# Reshaping an antibody Fv against MIF

The starting design is an antibody Fv modelled against macrophage migration inhibitory factor (MIF) from Oscillospiraceae. Its heavy chain (HC) lies mainly over target loops, and its light chain (LC) against helices.

Target sequence: MPYVQVRVSVPLTQEQIEKLAAETLNSIDLIPGKSAPVTMAEIIPDCNLYFGTVDGEPCAIVDVAANNSPDSTDLKAYSKHVCKALNEIAGIELGRIYIKHHANPEWHTGRMFIE

Starting design: VH: EVQLQQSGPELVKPGASVKMSCKASGYTYTEVPDHWVKQKPGQGLEWIGYILLDFDIIKYNEKFKGKATLTSDKSSSTAYMELSSLTSEDSAVYYCAREDSFGYWGQGTLVTVSA VL: DIVMTQSPATLSVTPGDRVSLSCRASQSIGRTLHWYRQKSHESPRLLIKYADMLASGIPSRFSGSGSGSDFTLSINSVEPEDVGVYYCQNSMRVPFTFGSGTKLEIK

Modelled complex:
């Protein structure tokens, strides 16, 4: 059920988009009980994002929604992985990345309500 | 303590089918894949596919489509693999493993195909 | 399919040696690379996940590094219990392919 939305302020090639998607999906089990087969990742390039001032410097914000609220130590491992991926793949400085974690206990798939 | 307990060894004739099981205990998460892995004697590891107990989410290595069939029973926390049309090439130890990073492994099921 | 190439095939060492095992992917897999050890007559055991993260219960003498297509598993002081075959595994794309393994032996 996790949904990971990655917004970056710079253009990305299709290759960069797919690499970021792979890094955000395939590392989700750093959060105990999560797995890639039930996770959606969305990579959104060219966002009108500004951090601190209107200067055009690269920045990113990531939203991670899951059906529970894991221990912060477990969330740190996943967040560090995503930050490394944004830095290495998209060239975004670590100090210009925010990651937000959300606990959303209620989910419905195309077939059923998740209790 | 997490345990993946696999069913016992099988001695079968060519052309037959065999169904083996992998039962999890001490593991509370339900949204992670159970993987199956083949190892022929003295050889390396080959990924067969995965299944999620709670979902109709199944993925096969193309090499094993038509050979392996993965099923599950959530109420007993058990994953199953059936191998059909057995030949000597199917003689191997078959492991189950859990999580995207294969964090837990069963003890293996030895299948011997002998005329 | 992503081909995982491990070297050397066999490594003979003395206890206390620092060793490095190499794994190369045929195409970039980012950091979605795992390392396992299989002792004789046992199931594989996860050592390192996502290239450099030590799995739970694994001694700190093990470490991993690399990203993209070139990865290294290091053991900073080999112990007799480390004998076995070491496999790397791609987890970026299905099929989740394993390398052919590096057998670690004690001289």

All structures and binding outcomes here come from computation, not experiment. Numbering is sequential along each chain, and residues without an HC or LC label belong to the target.

HC Tyr29 rests on Pro32 and Gly33, while HC Tyr50 and HC Leu52 meet Pro37. LC Tyr50 covers Asn26, Ser27, Asp29, Leu30 and His81. Some like charges sit close together: HC Glu99 and HC Asp100 near Asp29, and LC Arg31 near Lys84.

## 1. HC Asp34 to Thr, HC Phe102 to Arg, LC Met92 to Phe

The variant comes out far behind in the prediction and has no reliable placement. Neither original HC residue steadily contacts the target, so their replacements may disturb the antibody itself. The start remains the working design.

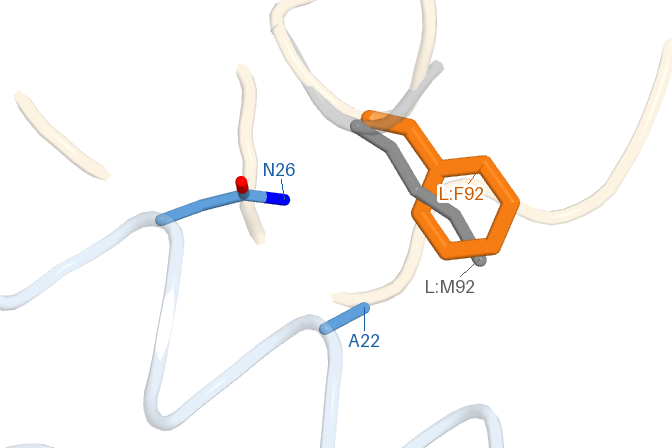
LC Met92 to Phe beside Ala22 and Asn26, with the old side chain gray, the new one orange and target residues blue. These views use one predicted model apiece and draw its polar contacts as dashes; the text counts only contacts that most of the models share.

## 2. LC Thr32 to Gln, LC Met92 to Phe

This variant is predicted to bind more tightly and becomes the working design. Whereas threonine simply touches Asn26, the longer glutamine hydrogen-bonds to Glu23, Ser27 and the Ala22 backbone. Phenylalanine extends methionine's contact with Ala22 to Glu18 and Lys19, and LC Ser28 gains a hydrogen bond to Lys19. Either substitution could supply the gain, but phenylalanine now seems an unlikely cause of the loss in step 1.

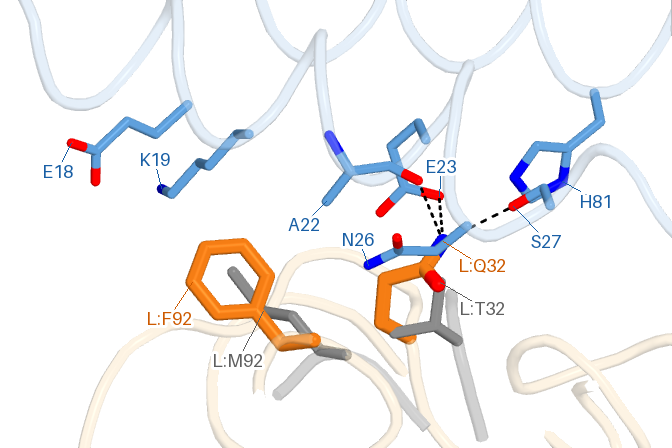
LC Thr32 to Gln and LC Met92 to Phe beside Glu18, Lys19, Ala22, Glu23, Asn26 and Ser27.

## 3. HC Tyr50 to Phe, LC Gln32 to Glu

The result is a far poorer predicted binder, with no dependable pose. Glutamate trades a hydrogen-bond donor for a negative charge beside Glu23, plausibly causing repulsion. Removing the tyrosine hydroxyl near Pro37 may also matter.

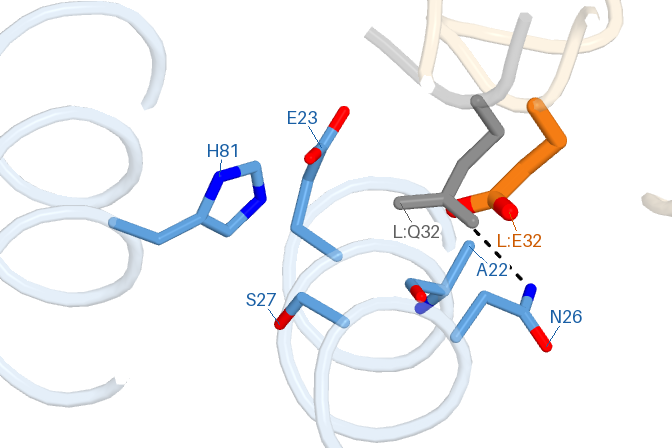
LC Gln32 to Glu beside Ala22, Glu23 and Ser27.

## 4. HC Val32 to Ile, LC Phe92 to Trp

This pair comes out behind in the prediction. Isoleucine keeps Gly33 but exchanges Ser35 for Lys34, and tryptophan gives up Glu18. The LC Ser28 bond to Lys19 and a salt bridge from LC Arg93 to Glu18 also disappear, suggesting that added bulk displaces neighbours.

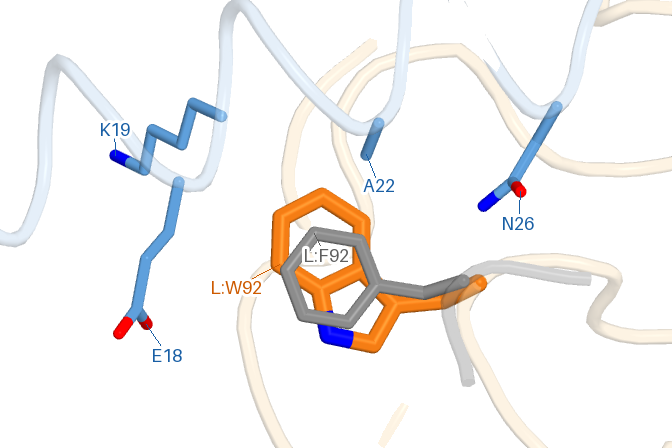
LC Phe92 to Trp beside Glu18, Lys19 and Ala22.

## 5. HC Tyr29 to Met, LC Gln32 to Trp, LC Phe92 to Glu

The Fv is now predicted to bind far more weakly. Methionine and glutamate make no lasting contact where the aromatic rings once sat. Tryptophan lies against the helix but forms none of glutamine's hydrogen bonds, so all three sites lose interactions.

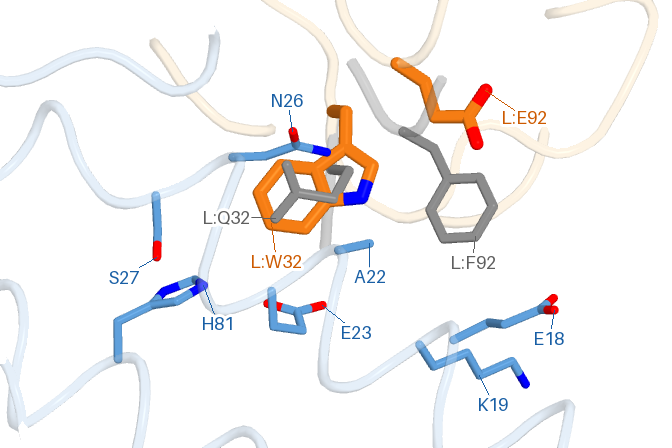
LC Gln32 to Trp and LC Phe92 to Glu beside Glu18, Ala22, Glu23 and Asn26.

## 6. LC Ser28 to Leu, LC Ser91 to Gln, LC Arg93 to Tyr

In the prediction, this combination comes out far behind. Leucine touches Lys19 but cannot replace serine's hydrogen bond, and tyrosine forfeits the Glu18 salt bridge. Glutamine adds a bond to the Asn26 backbone, apparently too little compensation.

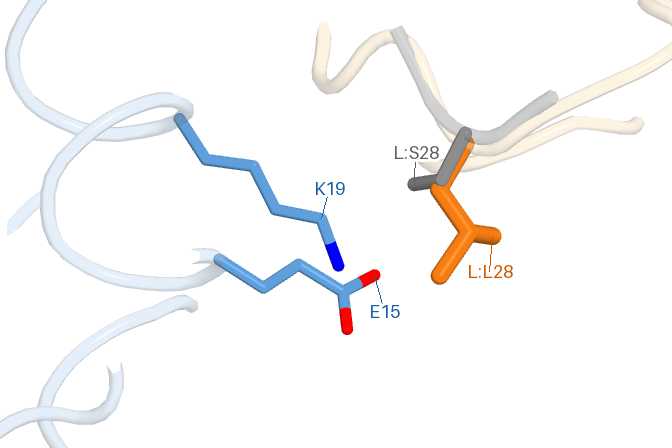
LC Ser28 to Leu beside Glu15 and Lys19.

## 7. LC Gly30 to Ser, LC Ser91 to Ala

These substitutions give a better predicted binder, and both join the working design. Glycine only grazes Glu23, whereas serine hydrogen-bonds to it and also meets Lys19. Alanine preserves the bond to Asn26, which uses the binder's backbone. The new serine contacts are the likelier explanation, though neither change is tested alone.

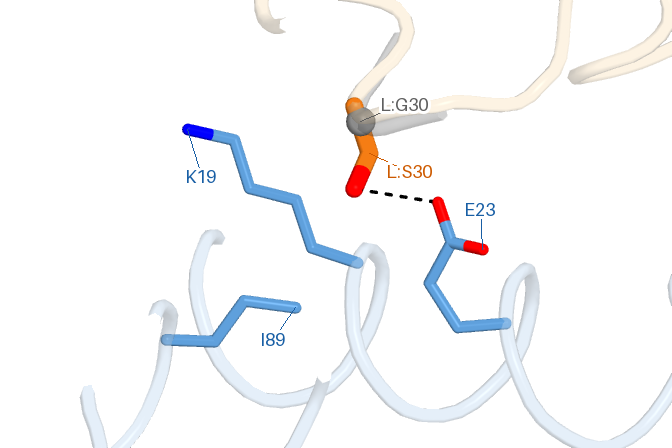
LC Gly30 to Ser beside Lys19, Glu23 and Ile89.

## 8. HC Tyr29 to Phe, LC Ser28 to Phe

This variant is predicted to bind much more weakly. HC Phe29 loses tyrosine's hold on Pro32 and Gly33. LC Phe28, like leucine before it, touches Lys19 without a hydrogen bond, suggesting that this lysine favors a polar partner.

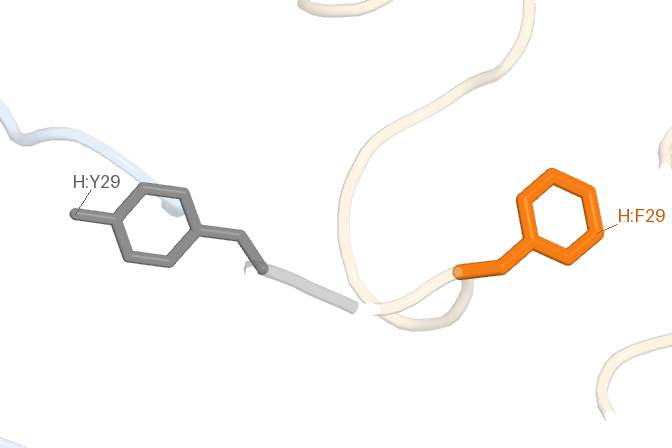
HC Tyr29 to Phe, with the old binder laid onto the new pose and no target residue near enough to draw.

## 9. HC Val32 to Gln, HC Tyr50 to Lys

A poorer predicted binder results. Glutamine replaces valine's packing with hydrogen bonds to the Gly33 and Lys34 backbone, but lysine scarcely reaches Pro37. Aromatic rings fit well against proline, and losing that fit may outweigh the new bonds.

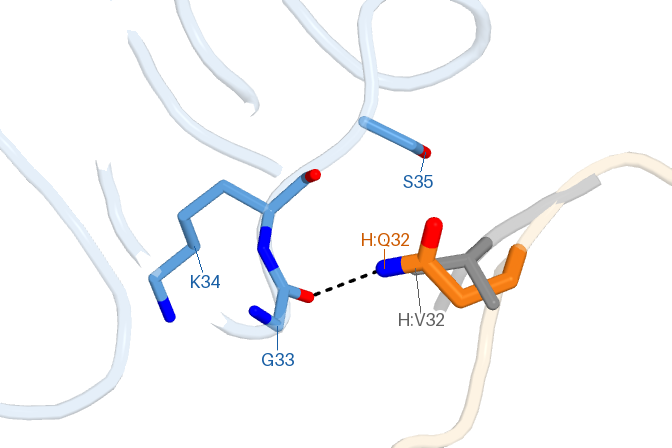
HC Val32 to Gln beside Gly33, Lys34 and Ser35.

## 10. HC Ser101 to Arg, LC Phe92 to Tyr, LC Arg93 to Asn

The prediction comes out about level, so the working design stands. At Asp29, arginine forms a salt bridge where serine offered a hydrogen bond, while asparagine drops the bridge to Glu18. These effects may cancel. Tyrosine reproduces phenylalanine's contacts.

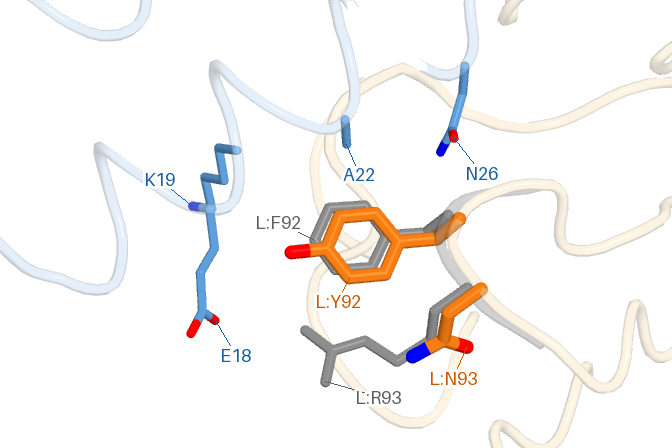
LC Phe92 to Tyr and LC Arg93 to Asn beside Glu18, Ala22 and Asn26.

## 11. HC Tyr29 to Phe, HC Ser101 to Gly

This is a much poorer predicted binder. Phenylalanine stays on Pro32 and Gly33 this time, but glycine removes the side-chain hydrogen bond to Asp29. It may also loosen its loop, since neighbouring HC Asp100 no longer packs against Ala36.

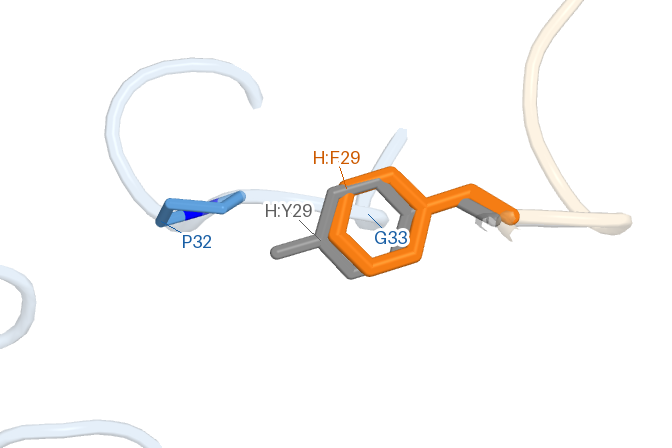
HC Tyr29 to Phe beside Pro32 and Gly33.

## 12. HC Tyr29 to Trp, HC Ser101 to Gly, LC Phe92 to Gly

The trio falls far behind in the prediction. Tryptophan retains tyrosine's contacts, which points toward the glycines: one again loses serine's bond to Asp29, and the other leaves Ala22 and loses the Asn26 hydrogen bond.

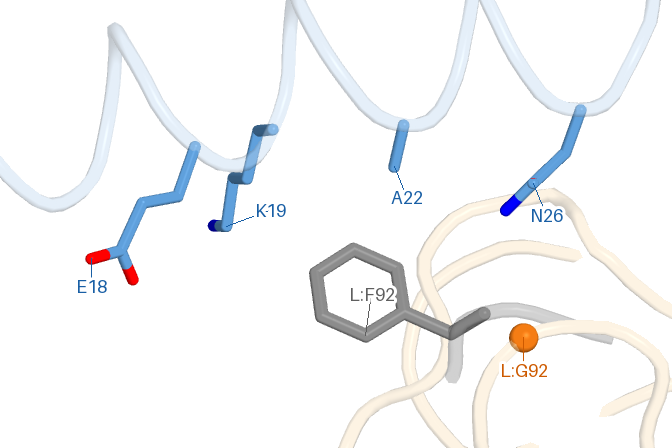
LC Phe92 to Gly beside Ala22 and Asn26.

## 13. HC Asp100 to Glu, LC Tyr50 to Asp

With these changes, the Fv is predicted to bind far more weakly. HC Glu100 largely preserves its predecessor's contacts. LC Asp50 reaches only Ser27 and His81, abandoning Asn26, Asp29 and Leu30. A short acid probably cannot replace a ring across this broad patch.

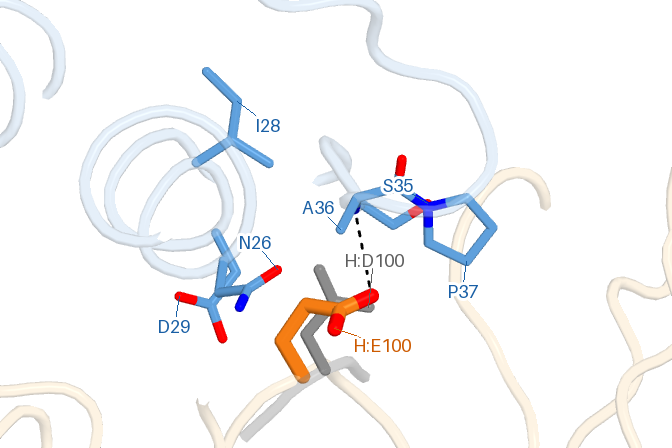
HC Asp100 to Glu beside Asp29, Ser35 and Ala36.

## 14. HC Pro33 to Tyr, LC Arg31 to Asn

The variant is a far poorer predicted binder, and its position is uncertain. In the working design, proline meets Pro37 and arginine pairs with Glu88. Replacing rigid proline may reshape its loop, but no new contacts are available to confirm this.

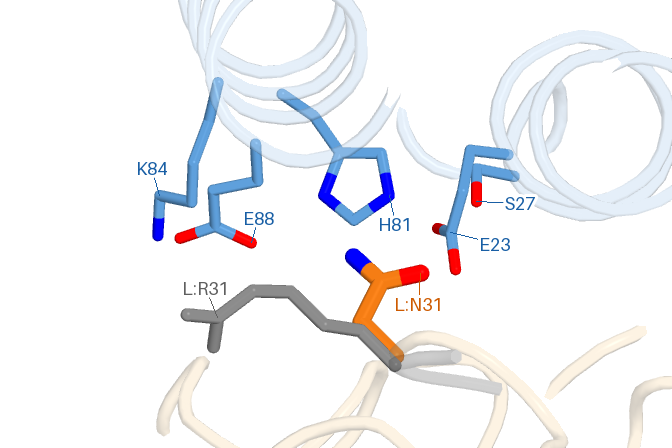
LC Arg31 to Asn, laid onto the earlier design's pose, beside Glu23, Lys84 and Glu88.

## 15. HC Tyr29 to Val, HC Pro33 to Phe

The prediction puts this pair far behind. Valine keeps Gly33 but misses Pro32. Phenylalanine adds Ser35 to proline's Pro37 contact, yet HC Glu31 loses its Ser35 bond and HC Val32 loses its packing. The ring may push these neighbours away.

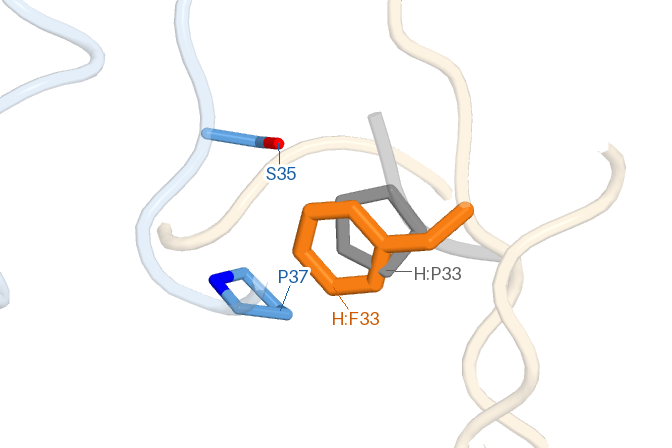
HC Pro33 to Phe beside Ser35 and Pro37.

## 16. LC Ser30 to His, LC Gln32 to Leu

This design is predicted to bind more weakly. Histidine retains the Glu23 hydrogen bond while trading Lys19 for Ile89. Leucine, like tryptophan in step 5, touches the helix without glutamine's hydrogen bonds, the likelier cost.

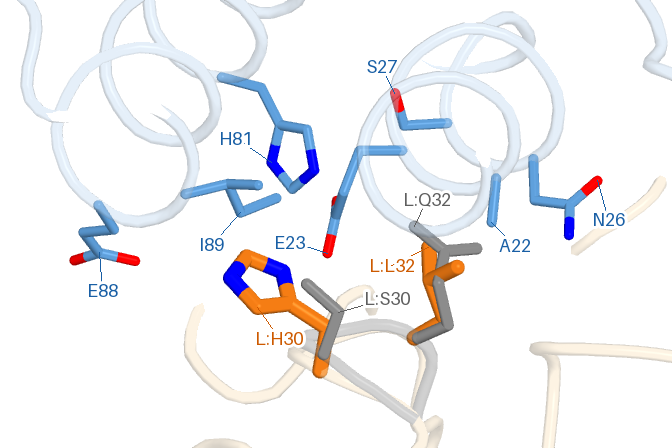
LC Ser30 to His and LC Gln32 to Leu beside Ala22, Glu23, Ser27 and Ile89.

## 17. LC Arg31 to Ser, LC Tyr50 to Phe, LC Met53 to Ile

The variant comes out ahead in the prediction, and all three substitutions are kept. Serine gives up the Glu88 salt bridge but removes a positive charge beside Lys84 and adds a hydrogen bond to Glu23. Phenylalanine covers tyrosine's patch without its hydrogen bonds, while LC Lys49 gains a salt bridge to Asp29. Isoleucine maintains the Leu30 contact. Better charge matching may explain the joint gain.

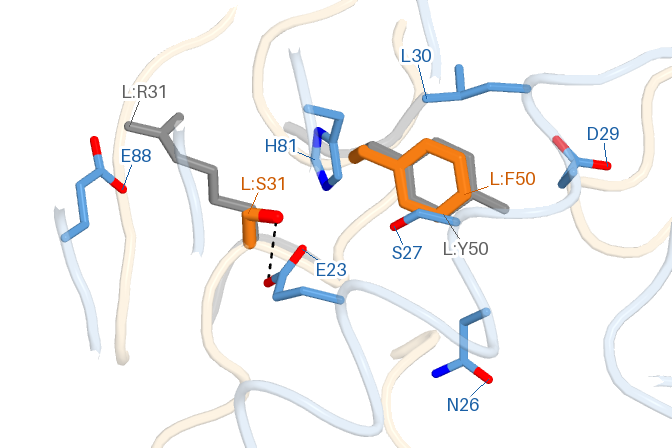
LC Arg31 to Ser and LC Tyr50 to Phe beside Glu23, Asn26, Asp29, Leu30, His81 and Glu88.

## What this target wants

The best design combines steps 2, 7 and 17 and is predicted to bind far more tightly than the start. It carries LC Ser30, LC Ser31, LC Gln32, LC Phe50, LC Ile53, LC Ala91 and LC Phe92, with the HC unchanged.

Final design: VH: EVQLQQSGPELVKPGASVKMSCKASGYTYTEVPDHWVKQKPGQGLEWIGYILLDFDIIKYNEKFKGKATLTSDKSSSTAYMELSSLTSEDSAVYYCAREDSFGYWGQGTLVTVSA VL: DIVMTQSPATLSVTPGDRVSLSCRASQSISSQLHWYRQKSHESPRLLIKFADILASGIPSRFSGSGSGSDFTLSINSVEPEDVGVYYCQNAFRVPFTFGSGTKLEIK

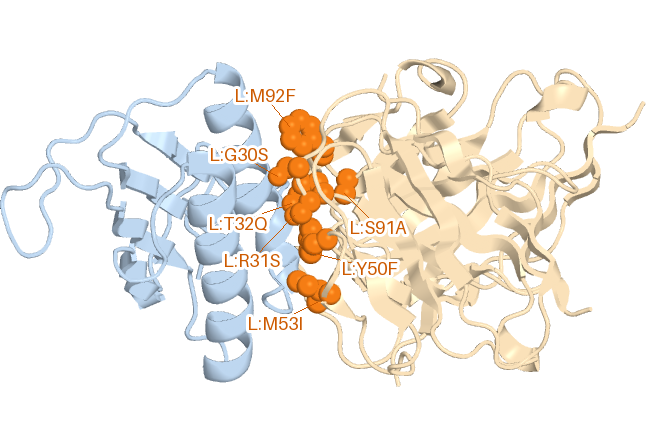
The final complex, with the target pale blue, the binder pale orange and side chains that differ from the start as orange spheres.

Because substitutions come in groups, preferences at single positions are inferences. Along the helix from Lys19 to Ser27, the predictions favor neutral hydrogen-bonding side chains: serines at LC 28, 30 and 31, and glutamine at LC 32. They favor aromatic rings at LC 50 and 92, and a hydrophobic LC 53 against Leu30. Asp29 suits a donor or positive partner, supplied by HC Ser101 and LC Lys49, while LC Arg93 pairs with Glu18.

Over the target loops, the predictions favor retaining aromatic HC Tyr29 and HC Tyr50 alongside compact HC Val32 and HC Pro33. They disfavor extra bulk at those compact sites, acids at LC 32, 50 or 92, glycine in place of a contacting side chain, and hydrophobic replacements for the hydrogen-bonding residues at LC 28 and 32.